The binder covers a patch of strands and loops on a lipocalin-like protein from Bacteroidota, a surface that mixes aromatic, polar and charged side chains. The binder is a nanobody, numbered sequentially along its chain rather than by an antibody convention. Every structure and outcome here is a computed prediction, with no binding measured.

Target sequence: MRKIFLLLISSFYLIGCKSQKTDIEKQIDLAGIYFVKDTSEKLEINPDGNYILYNPKGNDHYETEKCVYASKGKWKLLSNDVFEITSEDYQVKQKGFEYELKKENKYSQDSLYINVEFPNDFHPVKLNFYFNNSNNKSIHTESTVIKLLKSKYLLPKSTYSINRNHITFSLDANISGTNLYNGRILFEVFEEDVDTEKTNYLTITLPNFDLCFYEFEPYNQEIIFIKNTKELFWKGYVWNKLHN

Starting nanobody: QVQLVESGGGSVQAGGSLRLSCVASGDVPLIQTMGWFRQAPGKEREGVAALRTRNGKTYYADSVKGRFTVSLDNAKNTVYLQMNSLKPEDTALYYCAAGLINRFDKLIEKNYDYWGQGTQVTVSA

Predicted complex (target, then binder):
């Protein structure tokens, strides 16, 4: 790289090229915090090659945990006029899908109860339960505790075998915009075979669940235009660089 | 599937106190939020106080903050509303409500699935 660059520079050496911006200097020039007028959207471009897109402020009626960022990852300069952002594979690498299962037998014996426990209180998320891999035997809800009739959702009781039911639980990614990862149904968090005649109250605890990885806005080589040293064009808006 | 029964209403002079009770029965384990609402004559029903059943966090309308306290007795499946420093403006029919989904705004009636019949509170000048 340097030898090829020196050969090219030597042919223009007498023309008085005073300086060239290195990749590091171009990254420093681009670095900063950008905002859209009359919104609370902020995009931070760091000289170390990282970006952060921040979330707006919340409502007074909530004592729920809020994620500070909507997205983060790497940026790469493609030309003087264009750079790209690529999100980290953050949801896949998070421990937020690790679960603990507690099995109990209580309340109505004609029913199966499923209680999903998250470490913090936050806005409702869509939970999907499937029984014995059946699309017709499913429950989709924003409630973290469900009660269902065994006769409606589970396999018929057997006198001569263990009454195992295959139960899966998944979370939908509720990500808007241009979203390559919206099919991240890898959020199949829970998959168990349960003897539902011995236990009818299941507690699924996700002790490391993090709202940030759940609501994450992924970008894959998303193009952002550089209008000038102080302005970007992205998502149909001009993003203005903060002073300093 | 959830039944709610309020009690403890009555008449009191301004500056007085009352304690309302709401007993929940039926599918109590499915309840995520308990709320108190009130409806004064000729007015829309409004949220007064609410409680998140899992962690006990409380929420209050600005008009009652500092005067009213909501609490839960899990052993009795009973939510209470302690009303202190009562004003004539607090005169209303008070409703207990239960929600099966933990919504962001705990003081909006459409976020609640089950309702009691109400108990009257009358505050005289």
């Amino acid at each position: 790289m340097r030898k090829i660059f020196l050969l090219l520079i030597s042919s223009f050496y007498l023309i008085g090229c005073k300086s060239q911006k290195t990749d590091i200097e171009k990254q420093i020039d681009l670095a900063g915090i950008y905002f859209v007028k009359d919104t609370s959207e902020k995009l931070e471009i760091n000289p170390d090659g990282n970006y952060i897109l921040y979330n707006p402020k919340g409502n007074d009626h909530y004592e729920t945990e809020k994620c500070v960022y909507a997205s983060k990852g790497k940026w790469k300069l493609l030309s003087n006029d264009v750079f790209e952002i690529t999100s980290e594979d953050y949801q896949v690498k998070q421990k937020g899908f690790e679960y603990e299962l507690k099995k109990e037998n209580k309340y109505s014996q004609d029913s199966l109860y499923i209680n999903v426990e998250f470490p913090n209180d936050f806005h409702p998320v869509k939970l999907n339960f499937y029984f014995n891999n059946s699309n017709n035997k499913s429950i989709h809800t924003e409630s973290t505790v469900i009660k269902l009739l065994k006769s409606k959702y589970l396999l018929p009781k057997s006198t001569y075998s263990i009454n195992r039911n295959h139960i899966t639980f998944s979370l939908d990614a509720n990500i808007s915009g241009t979203n390559l990862y919206n099919g991240r149904i890898l959020f199949e968090v829970f998959e168990e075979d349960v003897d539902t005649e011995k236990t009818n109250y299941l507690t699924i605890t996700l002790p490391n669940f993090d709202l940030c990885f759940y609501e994450f806005e992924p970008y894959n080589q998303e193009i952002i235009f550089i209008k000038n040293t102080k302005e970007l064009f992205w998502k149909g808006y001009v993003w203005n660089k903060l002073h300093n | 599937q959830v039944q709610l029964v309020e009690s403890g209403g009555g008449s009191v002079q301004a500056g007085g106190s009352l304690r309302l009770s709401c007993v929940a029965s039926g599918d109590v384990p499915l309840i995520q939020t308990m709320g108190w609402f009130r409806q004064a004559p000729g007015k829309e029903r409004e949220g007064v106080a609410a409680l998140r059943t899992r962690n006990g966090k409380t929420y209050y309308a600005d008009s009652v903050k500092g005067r009213f306290t909501v609490s839960l007795d899990n052993a009795k499946n009973t939510v209470y509303l302690q009303m202190n420093s009562l004003k004539p403006e607090d005169t209303a029919l008070y409703y207990c409500a239960a929600g099966l989904i933990n919504r962001f705004d705990k003081l909006i009636e459409k976020n609640y699935d089950y309702w009691g019949q109400g108990t009257q509170v009358t505050v005289s000048a």

Problem: With the starting nanobody as the current lead, what happens when CDR2 carries asparagine 55 to tryptophan?

Solution: The mutation is predicted to be damaging and is dropped. Asn55 only grazes the target's Asp121, and with tryptophan no reliable binding pose emerges. The bulky ring may be hard to accommodate beside this loop.

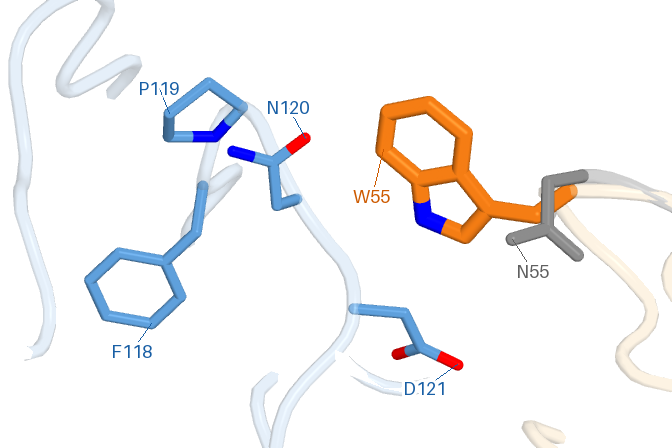
Asparagine 55 to tryptophan, overlaid on the earlier pose near target Phe118, Pro119, Asn120 and Asp121, with the old side chain gray, the new one orange and target residues blue. These views use one predicted model apiece and draw its polar contacts as dashes; only those that persist from model to model count as bonds in the text.

Problem: How does aspartate 27 to valine, in CDR1, fare?

Solution: Predicted binding is greatly reduced, so the lead stands. Asp27 rests against the target's Lys147 and forms a salt bridge with it. Valine cannot pair with that charge, which may explain why the complex has no dependable placement.

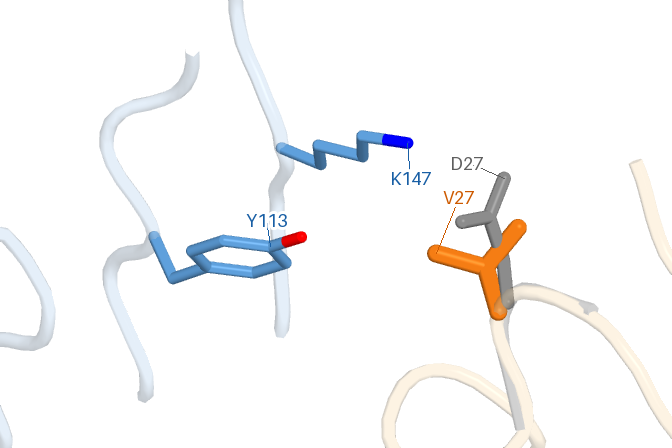
Aspartate 27 to valine, superimposed on the earlier pose beside target Tyr113 and Lys147.

Problem: What comes of combining aspartate 27 to glutamate, arginine 52 to phenylalanine and leucine 100 to isoleucine, one in each CDR?

Solution: The set is computed to be highly unfavorable and is discarded. In the lead, Asp27 and Arg52 form salt bridges with the target's Lys147 and Asp121, respectively, while the Leu100 backbone hydrogen-bonds to target Ser143. Glutamate lengthens the acid, phenylalanine removes a charge, and isoleucine branches close to the backbone. The pose becomes uncertain, but no single mutation can be blamed.

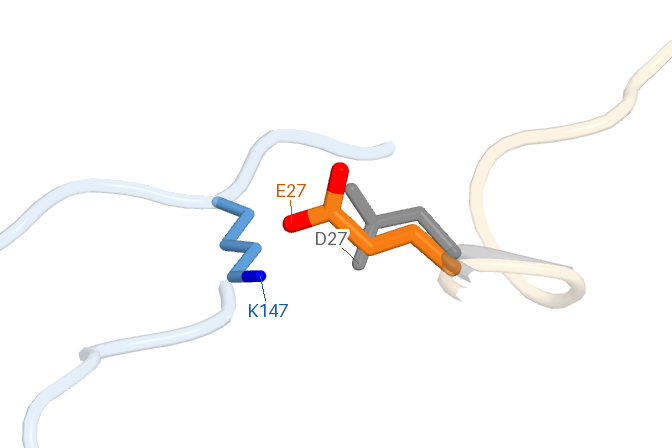
Aspartate 27 to glutamate, overlaid on the earlier pose beside target Lys147.

Problem: What does aspartate 27 to glutamine do?

Solution: It is predicted to destabilize the complex severely, and Asp27 stays. Glutamine can hydrogen-bond but cannot reproduce the salt bridge to target Lys147, and no trustworthy pose is found. Polarity alone appears insufficient.

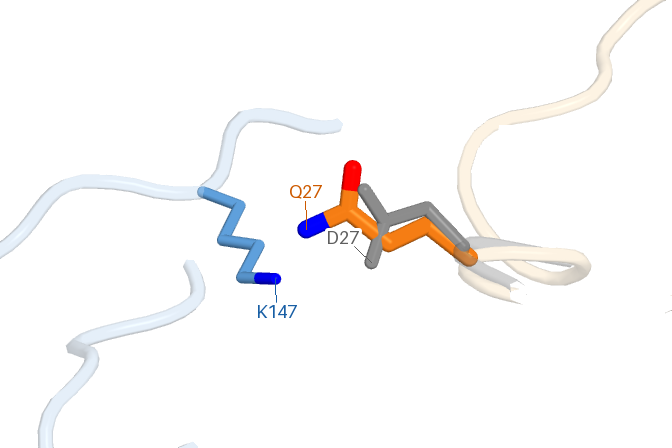
Aspartate 27 to glutamine, placed on the earlier pose next to target Lys147.

Problem: In CDR3, what follows from asparagine 102 to glutamine?

Solution: Predicted binding is reduced, and the lead is unchanged. Asn102 hydrogen-bonds to the target's Asp121. Glutamine holds the same amide one carbon farther out, perhaps misaligning it, and the variant cannot be positioned with confidence.

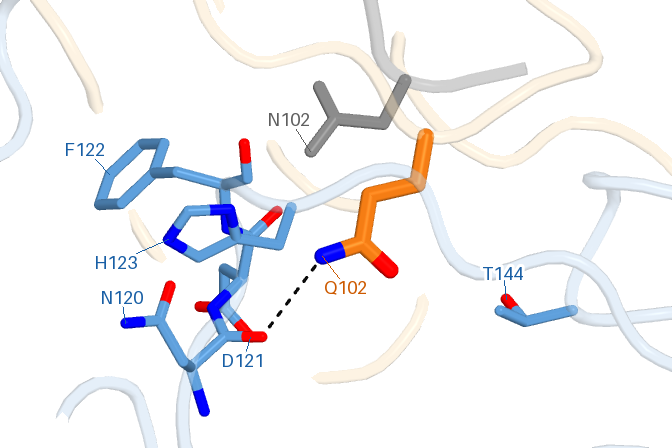
Asparagine 102 to glutamine among target Asn120, Asp121, Phe122, His123 and Thr144.

Problem: And asparagine 102 to serine?

Solution: This mutation is predicted to be very damaging and is also dropped. Serine's short hydroxyl side chain may not reach target Asp121 as asparagine does, and the pose is again unresolved. Both replacements suggest that this lead depends on asparagine's particular length and geometry.

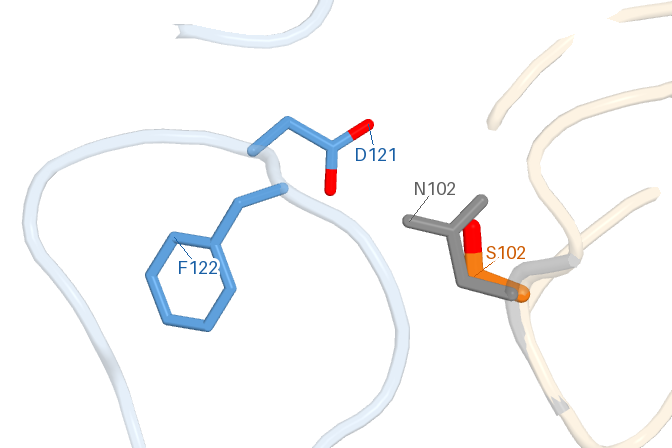
Asparagine 102 to serine, overlaid on the earlier pose near target Asp121 and Phe122.

Problem: What is the effect of proline 29 to valine, in CDR1?

Solution: The mutation is predicted to be advantageous and joins the current lead. Pro29 lies against the target's Tyr107, whereas Val29 touches both Tyr107 and Tyr113. A small branched hydrocarbon suits aromatic rings, and the broader packing plausibly accounts for the gain.

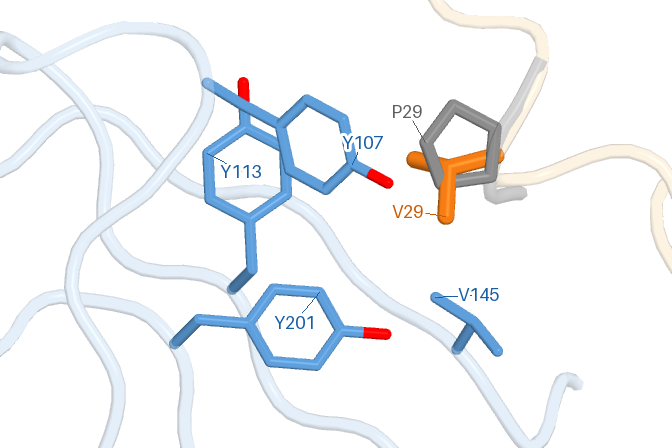
Proline 29 to valine with target Tyr107, Tyr113, Val145 and Tyr201.

Problem: How does the lead respond to aspartate 105 to threonine, in CDR3?

Solution: The change is computed to be strongly unfavorable and is left behind. Asp105 has no consistent contact with the target, yet the threonine variant lacks a reliable pose. The contacts do not explain this, though aspartate might help shape the loop.

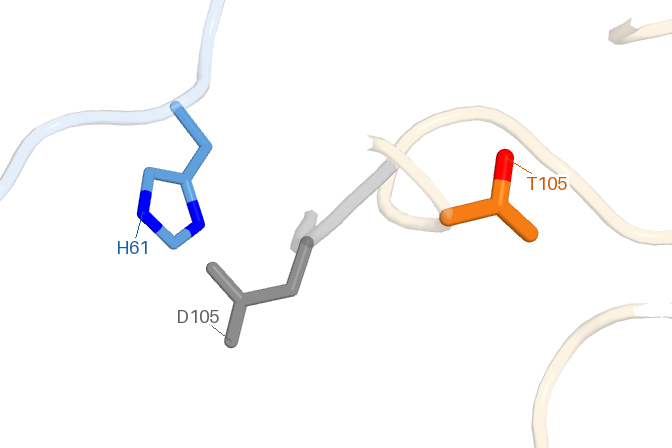
Aspartate 105 to threonine, superimposed on the earlier pose near target His61.

Problem: What about arginine 54 to lysine, in CDR2?

Solution: Predicted binding is improved, and Lys54 is carried forward alongside Val29. Arg54 brushes the target's Asn115, Val116, Thr144 and Val145, while lysine makes no lasting contact. No new interaction explains the benefit, although the broad arginine tip may have fitted awkwardly.

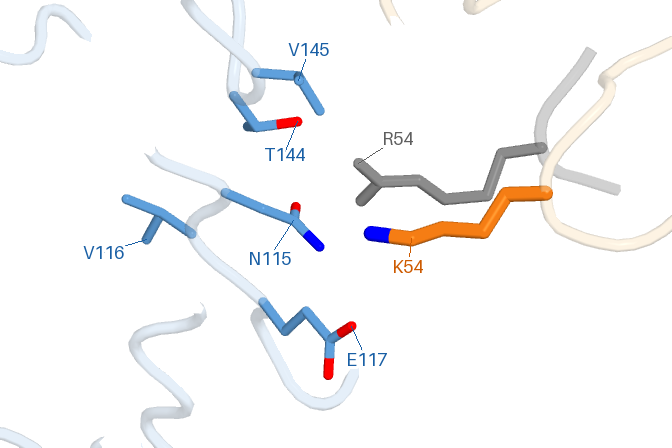
Arginine 54 to lysine near target Asn115, Val116, Glu117, Thr144 and Val145.

Problem: What results from aspartate 27 to serine in CDR1, together with arginine 103 to histidine and phenylalanine 104 to alanine in CDR3?

Solution: The combination is predicted to destabilize the complex and is not kept. Ser27 hydrogen-bonds to target Lys147 in place of the salt bridge. His103 loses arginine's salt bridge to target Glu142 and merely skims Pro124. Phe104 sits against the target's Glu63, Phe122 and His123 in the lead, but Ala104 only grazes Tyr62 and Thr64. Each site gives something up, and their shares cannot be separated.

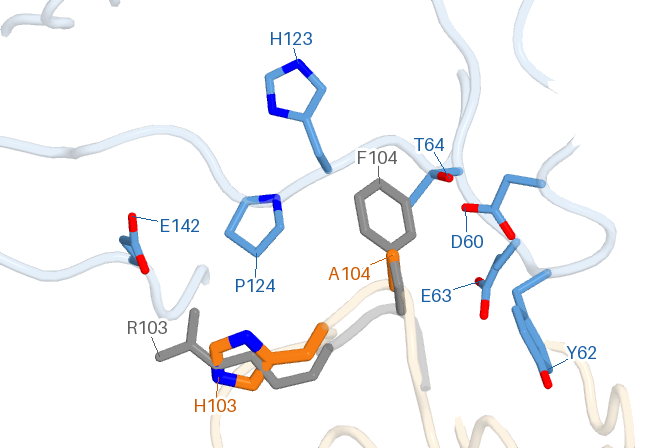
Phenylalanine 104 to alanine and arginine 103 to histidine, with target Asp60, Tyr62, Glu63, Thr64, His123, Pro124 and Glu142.

Problem: How does isoleucine 101 to valine, in CDR3, compare with the lead?

Solution: It is predicted to be tolerated, with no clear gain, so the lead keeps isoleucine. Both side chains nestle against the target's Pro124, Glu142 and Ser143, suggesting that the extra carbon adds little.

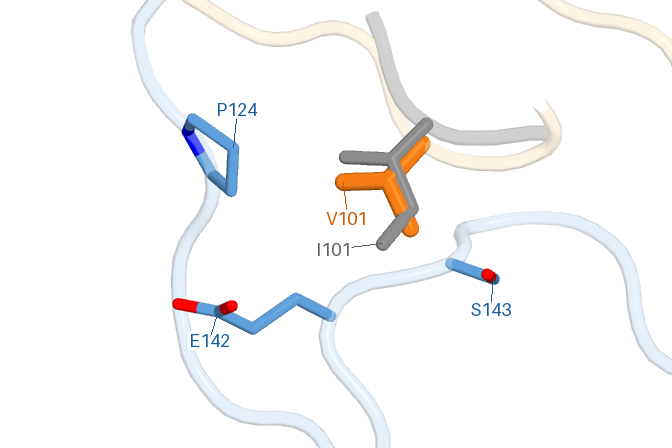
Isoleucine 101 to valine against target Pro124, Glu142 and Ser143.

Problem: What does arginine 103 to glutamine do by itself?

Solution: Predicted binding is essentially unchanged, and the lead stands. The salt bridge to target Glu142 gives way to light contact with Pro124 and Glu142. This charge pair seems dispensable, perhaps because water competes for both partners.

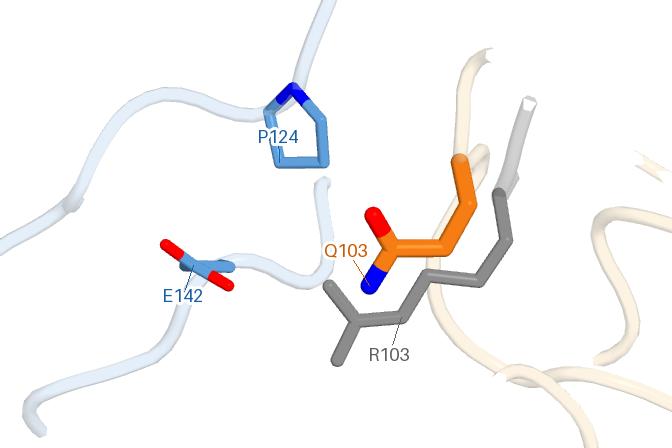
Arginine 103 to glutamine beside target Pro124 and Glu142.

Problem: In CDR2, what follows from lysine 57 to arginine?

Solution: The swap is computed to be unfavorable, so Lys57 remains. Both residues are positive and both make only glancing contact with the target's Glu63, leaving the loss unexplained.

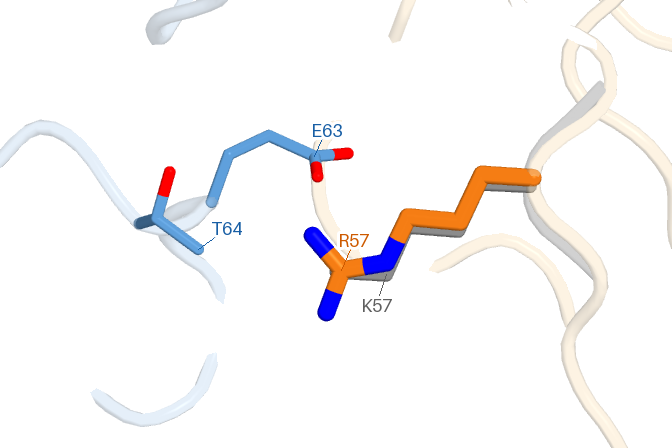
Lysine 57 to arginine near target Glu63 and Thr64.

Problem: What happens when CDR3 takes isoleucine 101 to valine, arginine 103 to glutamine and phenylalanine 104 to serine together?

Solution: The set is predicted to stabilize the complex and becomes the current lead. Val101 preserves isoleucine's packing, while Gln103 gives up the salt bridge and brushes target Thr64, Pro124 and Glu142. Ser104 trades the ring's packing on target Glu63, Phe122 and His123 for hydrogen bonds with Thr64, including a backbone-to-backbone bond. Elsewhere, the binder's Tyr59 now leans on target His61, Tyr60 pairs with that residue's backbone, and Asp62 hydrogen-bonds to it.

A smaller polar residue may let this loop settle differently. However, although the first two mutations were neutral separately, serine is never tested alone, so the credit belongs to the combination.

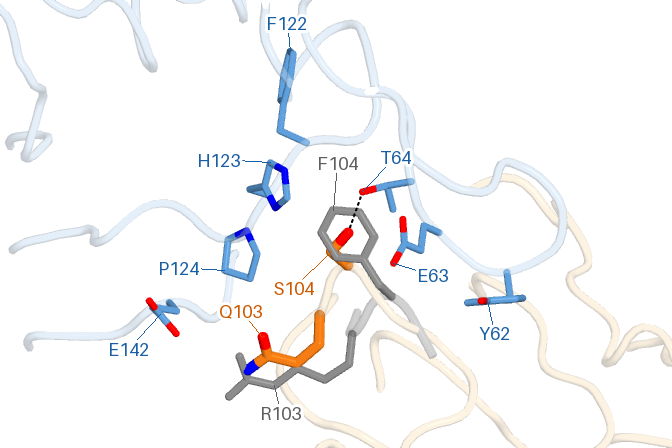
Phenylalanine 104 to serine and arginine 103 to glutamine, with target Tyr62, Glu63, Thr64, Phe122, His123, Pro124 and Glu142.

That round yields the best design overall, carrying Val29, Lys54, Val101, Gln103 and Ser104. Its predicted binding is greatly improved over the start, though confidence in the modelled interface is only moderate.

Final nanobody: QVQLVESGGGSVQAGGSLRLSCVASGDVVLIQTMGWFRQAPGKEREGVAALRTKNGKTYYADSVKGRFTVSLDNAKNTVYLQMNSLKPEDTALYYCAAGLVNQSDKLIEKNYDYWGQGTQVTVSA

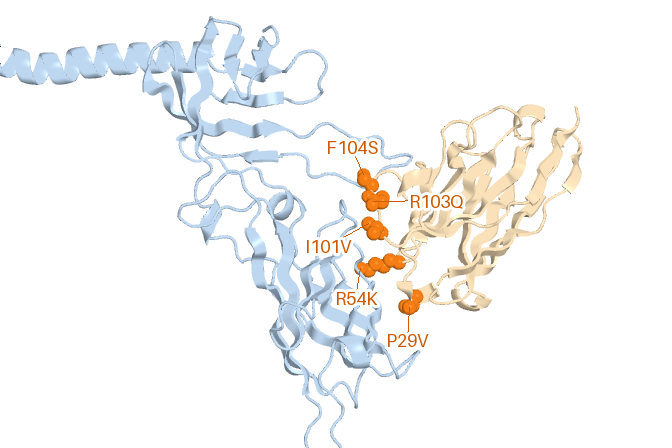
The whole final complex, with the target pale blue, the binder pale orange and side chains that differ from the start as orange spheres.

So what does this target want? In CDR1, the predictions favor aspartate at 27 against target Lys147, valine at 29 against Tyr107 and Tyr113, and the hydrophobic Leu30 along Val145 to Lys147. At the center, the binder's Arg52 pairs with target Asp121, the Leu100 backbone bonds to Ser143, and valine or isoleucine at 101 fits against Pro124, Glu142 and Ser143. Position 103 needs no positive charge.

Along the target loop from His61 to Thr64, the predictions favor hydrogen bonding supported by packing. The binder's Ser104, in the company of Val101 and Gln103, bonds to Thr64. The backbones of its Tyr60 and Lys106 pair with target His61 and Tyr62, respectively, its Asp62 and Lys65 bond to His61, and its Tyr59 and Leu107 pack alongside.

The predictions also favor lysine over arginine at binder positions 54 and 57, and argue against neutralizing Asp27 or placing tryptophan at 55. Asn102 and Asp105 seem best left alone, given the replacements tried in earlier leads, even though the final model shows no hydrogen bond from Asn102 to the target and puts Asp105 close to the like charge of target Glu63.